Designing a minibinder against an Alphaproteobacterial transketolase

Just past the end of a strand on the target sits a threonine that the binder meets from two sides, with a strand and with a helix. What should surround it, and what should fill the rest of the site? The target is transketolase, and the chain shown may be one domain of it. The binder is a 65-residue minibinder. Every structure here, and every verdict on binding, is computed; nothing has been measured.

Target sequence: MIAYTGAVAPEAINAVGMMAEDRRDVGLLAITSADRLNAGWTAAQRARDRGAMHARSHIERLFDDVPDNCSLITVLDGHPATLAWLGAVKGNTIRTLGVEHFGQTGTIADLYAHYGIDTQSILRAAETISTGGKIRYIKAG
Starting binder: QRLYRMILEFEDKKYVFRKTGPPSKESVRKIIKEFFKKAEEIIKKIDPNSPVAKAFGEVNKYLNQ

The two are predicted to dock like this:
């Protein structure tokens, strides 16, 4: 599944399209509230630590619709840590793409290629975490 | 036939879009366009003047050029 936030939607869309045309299983997750989701996830963990054992964050409920054996590729035009925690929600294998260094100049296309957040970088990440189903990673649940 | 799953997260809600179709380029593009059209409609109905609404408007502009 490709999860994205921010301005990289065209790159994520193109990657989904190419993977789907190549008969690969792929899904798309459009995230609009990454920081709020993370704060809710942290708060639910604290609530469980304090004894509210049934507390569930919105992102945990959202992941009921994300398959347990689904690999995640996260992509954004910001720091990869913004979405990297999604791999810990229910233990999905994750590859994170983003920008760790600010201040590079160039066209948007050149910057995306330089940072490794363009369509081709997403497709390469999908290949490296998946060998066409030959390697079964540990299920998160 | 393939099952396409696309999920919108917006304001602590999820909107799951599931559609079946062949893996053809035309079918995939149609399904993606339908998802983002629906996503923009949902967002604009709840918060029409937000930066998120504008961002999804730009995505749909990209998809329809």
């Amino acid at each position: 599944m490709i999860a994205y936030t921010g301005a990289v939607a065209p790159e994520a869309i193109n990657a989904v399209g190419m993977m789907a045309e190549d008969r690969r299983d792929v899904g798309l997750l459009a995230i609009t509230s990454a920081d709020r989701l993370n704060a809710g996830w942290t708060a639910a963990q604290r609530a469980r630590d304090r004894g509210a054992m049934h507390a569930r964050s919105h992102i945990e409920r959202l992941f009921d619709d994300v398959p347990d054996n689904c690999s995640l590729i996260t992509v954004l035009d910001g720091h990869p840590a913004t979405l990297a925690w999604l791999g810990a929600v229910k233990g999905n294998t994750i590859r994170t793409l983003g920008v760790e260094h600010f201040g590079q100049t160039g066209t948007i296309a050149d910057l995306y290629a330089h940072y490794g957040i363009d369509t081709q970088s997403i497709l390469r990440a999908a290949e490296t975490i998946s060998t066409g189903g030959k390697i079964r990673y540990i299920k998160a649940g | 036939q393939r099952l396409y799953r696309m999920i919108l997260e917006f304001e602590d809600k999820k909107y799951v879009f599931r559609k079946t179709g062949p893996p053809s380029k035309e079918s995939v593009r149609k399904i993606i366009k339908e998802f983002f059209k629906k996503a923009e409609e949902i967002i604009k109905k709840i918060d029409p003047n937000s930066p998120v609404a504008k961002a999804f408007g730009e995505v749909n502009k990209y998809l329809n050029q």

That threonine is the target's Thr32. The binder's strand 1 runs alongside target residues Leu28 to Thr32, pairing backbone to backbone. Its Glu9 hydrogen-bonds to target Thr32 and Ser33, while Val52 and Phe56 of helix 2 pack on Thr32. Binder helix 1 lies over target Ile13, Gly17 and Ala20, and binder Asp12 forms a salt bridge with target Arg36. Each variant below changes the running best, which at first is this starting binder.

1. Binder Ile7 sits mid-strand against target Leu29, Leu62 and Asp65, and Val28 faces Gly17 and Ala20 from helix 1. What do I7W and V28A do together?
Prediction: the variant is less likely to bind, by the model, and the running best stays as it was. Trp7 keeps its backbone pairing and reaches target Met1 and Gly27, but leaves Leu62. Ala28 hardly meets Gly17 or Ala20, plausibly because its side chain is so small. The two effects cannot be separated.

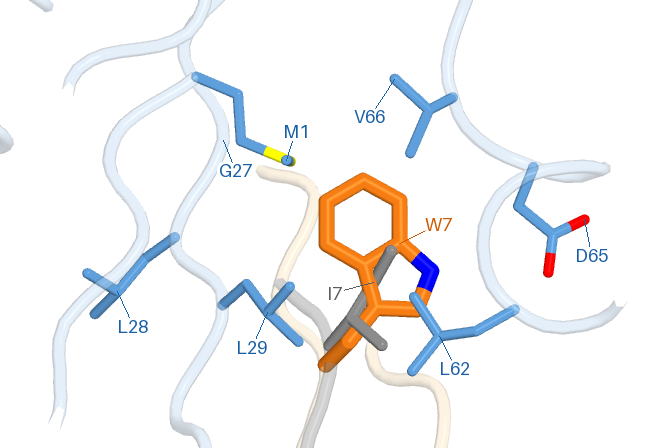
Close-up of I7W beside target Met1, Leu29, Leu62 and Asp65, with the old side chain gray, the new one orange and the target's residues blue. Dashes in these pictures mark polar contacts in a single prediction; the text counts only contacts that most of the models share.

2. Binder Phe10 packs on target Thr32, and Phe36 fills a greasy patch formed by target Tyr4, Ile13 and Leu28, with Phe35 at its edge. Can F10L, F35Y and F36L replace this aromatic set?
Prediction: the variant is much less likely to bind, by the model, so nothing is carried forward. No docked arrangement emerges with any confidence, which leaves no new contacts to read. Losing aromatic surface may contribute, but the three substitutions came together and none can be singled out.

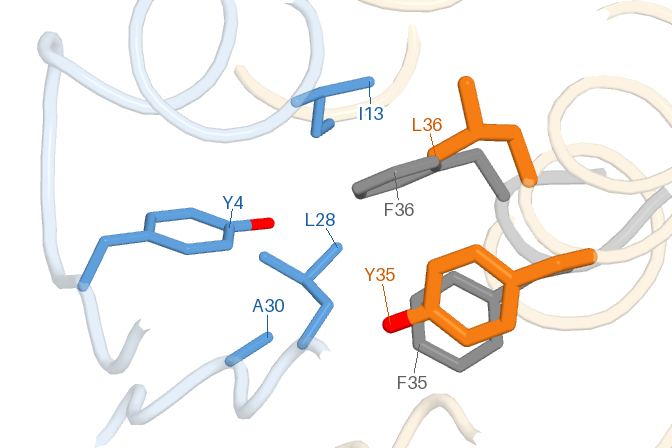
Close-up of F36L and F35Y near target Tyr4, Ile13, Leu28 and Ala30.

3. Binder Leu3 has no steady partner on the target, while Val28 rests on Gly17 and Ala20. What follows from L3E and V28I?
Prediction: affinity increases, and this variant becomes the running best. Ile28 now packs on target Ala20 and Glu21, perhaps because the larger side chain extends farther. Glu3 still finds no steady contact, and binder Arg2 loses a hydrogen bond to the backbone of target Arg24. The contacts do not show which substitution matters more.

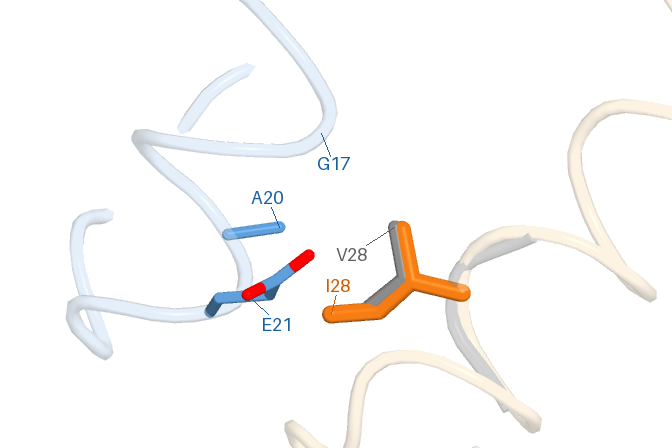
Close-up of V28I beside target Gly17, Ala20 and Glu21.

4. Binder Met6 packs on target Leu28, and Asp12 pairs its negative charge with target Arg36. What if both become purely hydrophobic, through M6F and D12L?
Prediction: the variant is much less likely to bind, by the model, and the running best is unchanged. The binder has no confidently placed position on the target. Losing the charge pair with Arg36 is a tempting reason, but these contacts cannot establish it.

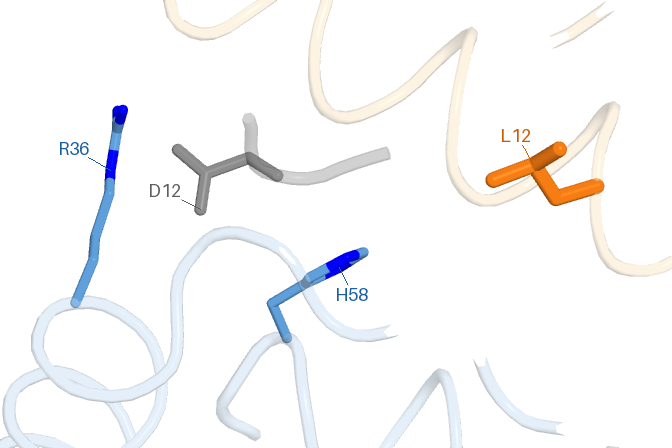
Close-up of D12L, drawn on the pose of the earlier design, near target Arg36 and His58.

5. Keep M6F and D12L, and add P23A in the loop before helix 1, where Pro23 packs on target Arg23. Does the third substitution change the answer?
Prediction: yes; the variant is more likely to bind than the running best, by the model, and takes its place. Phe6 packs on target Val16, Gly27 and Leu28, and Leu12 on Arg36, Leu37 and His58, consistent with added hydrophobic surface. The salt bridge to Arg36 is gone. Only P23A separates this variant from the previous one, so it matters in this setting, yet Ala23 itself scarcely meets the target. The contacts do not explain its effect.

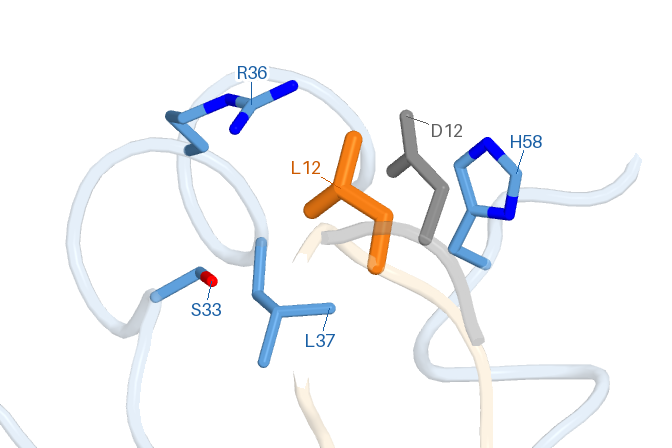
Close-up of D12L among target Ser33, Arg36, Leu37 and His58.

6. Binder Glu9 holds target Thr32 and Ser33 with its side chain and pairs with the target strand through its backbone. What happens with E9P, L12F and F36L?
Prediction: a large drop in the likelihood of binding, with the running best retained. The model finds no dependable docked position. Proline lacks the backbone hydrogen that a strand residue normally offers, so E9P is a plausible contributor; the other two substitutions remain possible causes as well.

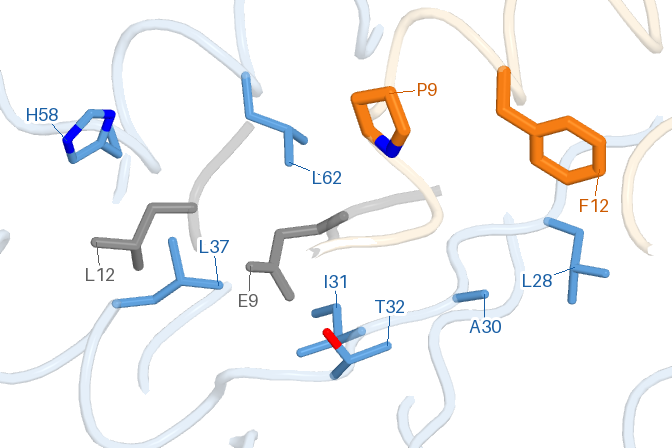
Close-up of E9P and L12F, drawn on the pose of the earlier design, near target Thr32, Leu37, His58 and Leu62.

7. Binder Leu8 and Phe35 only graze the target, Leu8 near Ala30 and Thr32, Phe35 near Leu28 and Ala30. Are such positions free to become polar, as in L8N and F35Q?
Prediction: the variant is much less likely to bind, by the model, and is not kept. Again there is no trustworthy placement to inspect. Both substitutions trade a hydrophobic side chain for a polar one, which may upset packing within the binder, though the target contacts cannot show that.

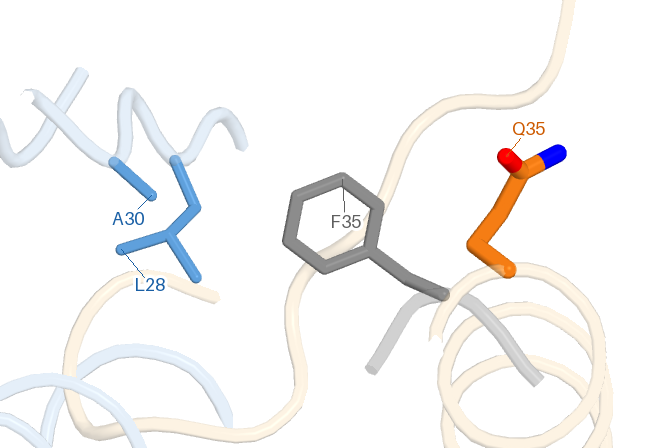
Close-up of F35Q, drawn on the pose of the earlier design, near target Leu28 and Ala30.

8. Binder Arg5 touches target Met1 and Pro67 and hydrogen-bonds to the backbone of Asp65; Leu12 sits over Arg36, Leu37 and His58; Val52 packs on Thr32. What do R5M, L12M and V52H bring?
Prediction: affinity increases, and this variant becomes the running best. His52 still packs on target Thr32 and adds a hydrogen bond to its backbone, something valine's side chain cannot do. Met12 keeps all of Leu12's contacts. Met5 gives up several of Arg5's contacts but packs on Asp65. Binder Arg2 also regains a salt bridge with target Asp25. The gain belongs to the set.

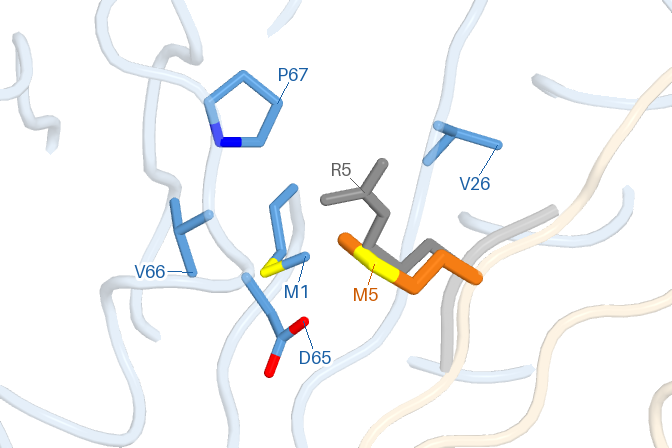
Close-up of R5M near target Met1, Asp65 and Pro67.

9. Binder Lys14 forms a salt bridge with target Asp65, and Phe10 packs on Thr32. Can E9Q, F10Y and K14Y preserve these roles with neutral, polar groups?
Prediction: the variant is less likely to bind, by the model, so the running best stands. Gln9 still bonds to the backbone of Thr32 and Ser33 but loses the bonds to their side chains. Tyr14 replaces the salt bridge with a hydrogen bond, as expected of an uncharged residue. Tyr10 still packs on Thr32. His52's hydrogen bond is lost too, and the blame stays shared.

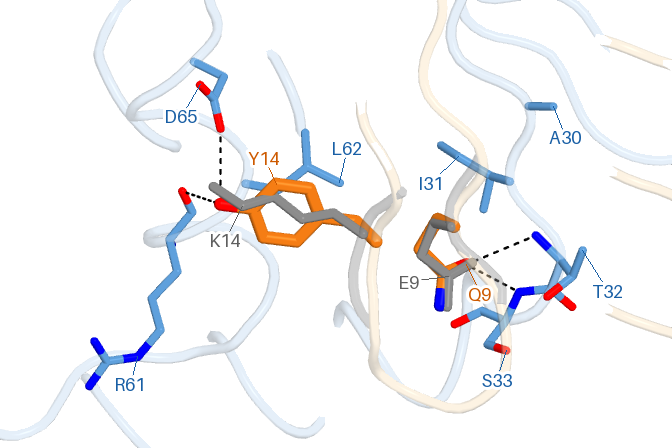
Close-up of E9Q and K14Y near target Thr32, Ser33, Arg61 and Asp65.

10. Binder Lys25 lies against target Glu21, and Leu63 near the end of helix 2 packs on target Ile13. What do K25L and L63G change?
Prediction: binding becomes much less likely, by the model, and the running best remains. Leu25 still packs on Glu21, whereas Gly63 has no steady contact, as fits a residue with no side chain to cover Ile13. Arg2's salt bridge with Asp25 also disappears. The pair was not split, so L63G is only a suspect.

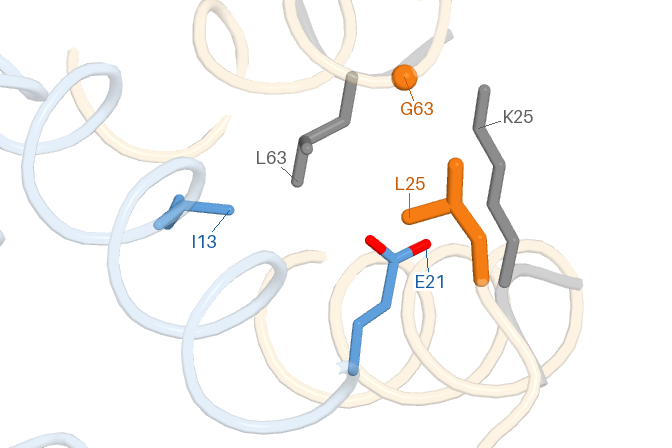
Close-up of K25L and L63G near target Glu21 and Ile13.

11. How much bulk do the hydrophobic positions need? Try I7V, I32M and F36V.
Prediction: much less likely to bind, by the model; the variant is set aside. Val7 keeps its strand pairing and even adds contact with target Leu62, and Met32 still packs on Ile13. Val36, however, loses Phe36's packing on Tyr4 and Leu28 and only brushes Ile13, consistent with its smaller size. Binder Phe56 also leaves Thr32. F36V shows the clearest direct loss, without being proven responsible.

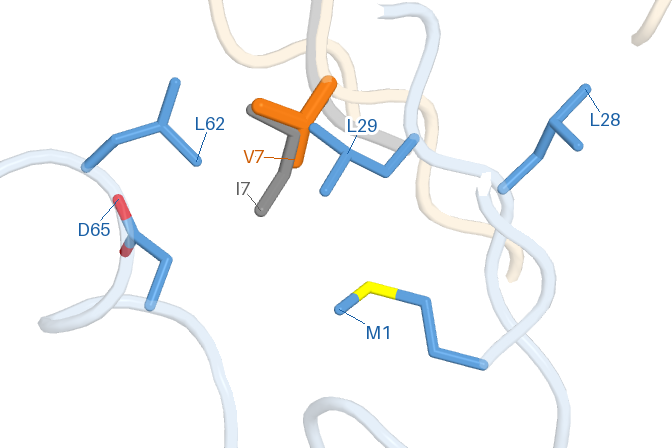
Close-up of I7V near target Leu28, Leu29, Leu62 and Asp65.

12. Now the opposite: more aromatic bulk on the strand with I7F and E9F, and a positive charge in the loop with M12K. Does extra surface help?
Prediction: no; predicted affinity decreases sharply, and the running best holds. Phe7 gains contacts with target Met1, Leu62 and Asp65. Phe9 cannot replace Glu9's side-chain hydrogen bonds to Thr32 and Ser33, and Lys12 loses the packing on Arg36, Leu37 and His58. More contact at one position does not rescue the set.

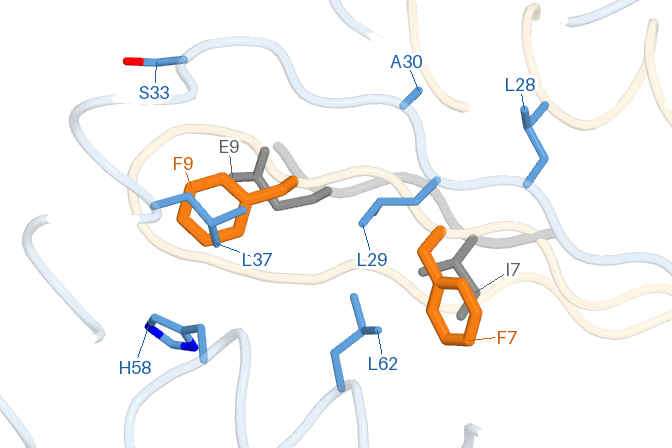
Close-up of E9F and I7F near target Leu29, Ser33, Leu37 and Leu62.

13. If Glu9's charge is useful, will a shorter acid do? The variant carries E9D with M5L and V16I.
Prediction: the variant is less likely to bind, by the model, and the running best is kept. Asp9 retains hydrogen bonds to Ser33 and to the backbone of both loop residues, but loses the one to Thr32's side chain and the packing on Leu62, probably because it is shorter. Leu5 moves from Asp65 to Met1, while Ile16 gains Asp65. Arg2's salt bridge is lost, so the cause stays mixed.

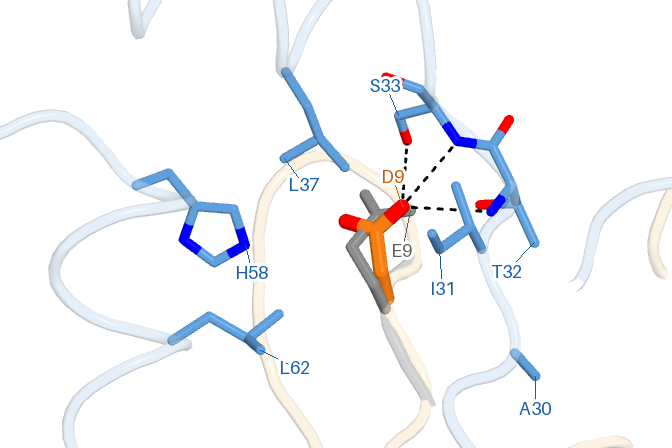
Close-up of E9D near target Thr32, Ser33, Leu37 and Leu62.

14. Can close relatives stand in at three sites: R2K, F6M and H52V?
Prediction: binding is less likely, by the model, and no substitution is carried forward. Lys2 keeps both the packing on target Arg23 and the salt bridge with Asp25, as its matching charge allows. Met6 loses Val16, and Val52 loses the hydrogen bond to Thr32's backbone. Those losses fit the result, but cannot be ranked.

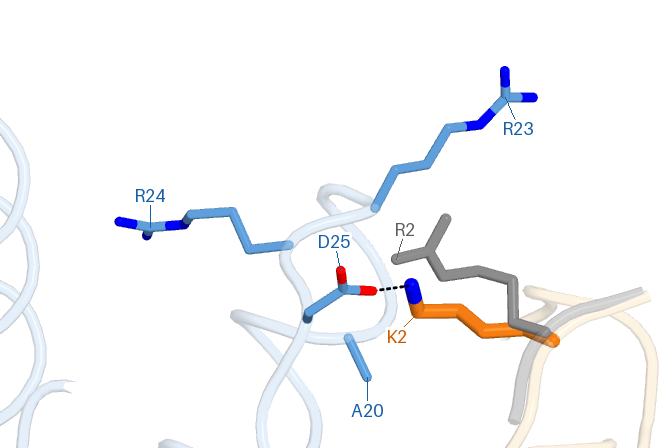
Close-up of R2K near target Arg23, Arg24 and Asp25.

15. What if an aromatic with a hydroxyl takes Glu9's place, in E9Y with V16K and I28M?
Prediction: a much lower likelihood of binding, and the running best stays. The modelled complex is too uncertain to supply contacts. Tyrosine lacks glutamate's negative charge, a possible factor, but Lys16 and Met28 changed at the same time.

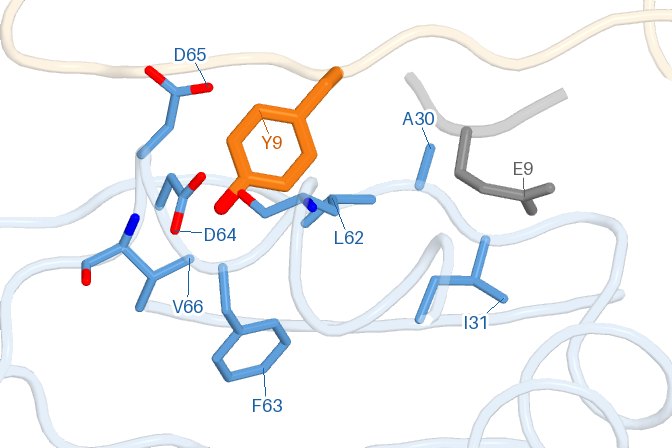
Close-up of E9Y, drawn on the pose of the earlier design, near target Ala30, Leu62 and Asp65.

16. Finally, consider R2F, E9W and F56R: two charged strand residues become aromatic, and an aromatic helix residue facing Ala30 and Thr32 becomes charged. Does the exchange work?
Prediction: the variant is much less likely to bind, by the model, and the running best is unchanged. No reliable pose remains. Phe2 cannot form Arg2's salt bridge with target Asp25, which may contribute, but the three effects are inseparable.

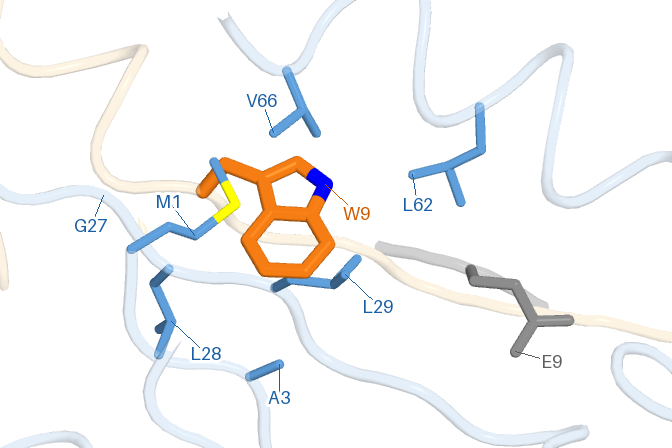
Close-up of E9W, drawn on the pose of the earlier design, near target Leu28, Leu29 and Leu62.

The overall best is therefore the variant with R5M, L12M and V52H, built on the earlier gains. Relative to the starting binder it carries L3E, R5M, M6F, D12M, P23A, V28I and V52H. It is much more likely to bind than the start, by the model, with a confidently predicted interface.

Final binder: QREYMFILEFEMKKYVFRKTGPASKESIRKIIKEFFKKAEEIIKKIDPNSPHAKAFGEVNKYLNQ

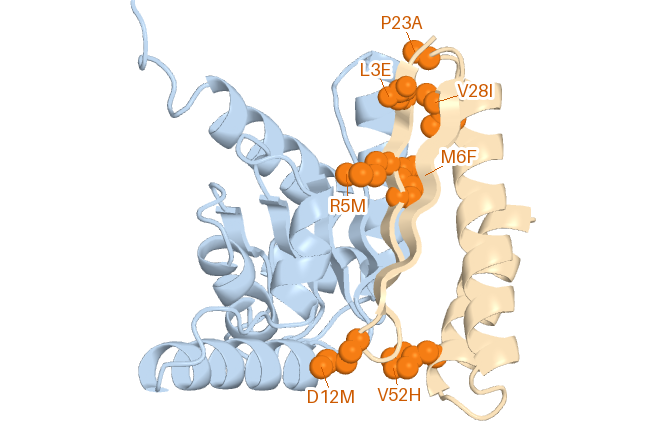
The whole final complex, with the target pale blue, the binder pale orange and the side chains that differ from the start shown as orange spheres.

What does this target want from a binder? The predictions favor a strand paired with target Leu28 to Thr32, with Glu9 at its far end. Pro, Gln, Phe, Asp, Tyr and Trp at position 9 all appear in weaker variants, always with other changes, so keeping Glu is the cautious choice.

Around target Tyr4, Ile13 and Leu28, they favor a large aromatic at binder position 36; Leu and Val there both accompany large losses. Ile7 is also best left alone, since Trp, Val and Phe each appear in losing sets, even where they add contacts. Leu63 covering Ile13 looks worth keeping.

Over target Arg36, Leu37 and His58, position 12 can be hydrophobic: Leu and then Met are carried forward, though Leu succeeds only alongside P23A. Phe and Lys there belong to losing sets. Near Thr32, His52 offers both packing and a hydrogen bond. Positive charge suits the acidic spots, with Arg2 facing Asp25 and Lys14 facing Asp65, although Lys2 keeps its contacts in a variant that still loses.

Avoid trading Glu9's hydrogen bonds for bulk, shrinking the aromatic at position 36, or assuming that a residue with few target contacts is free to change. Most substitutions were tested in groups, so these are leads to test singly, not settled rules.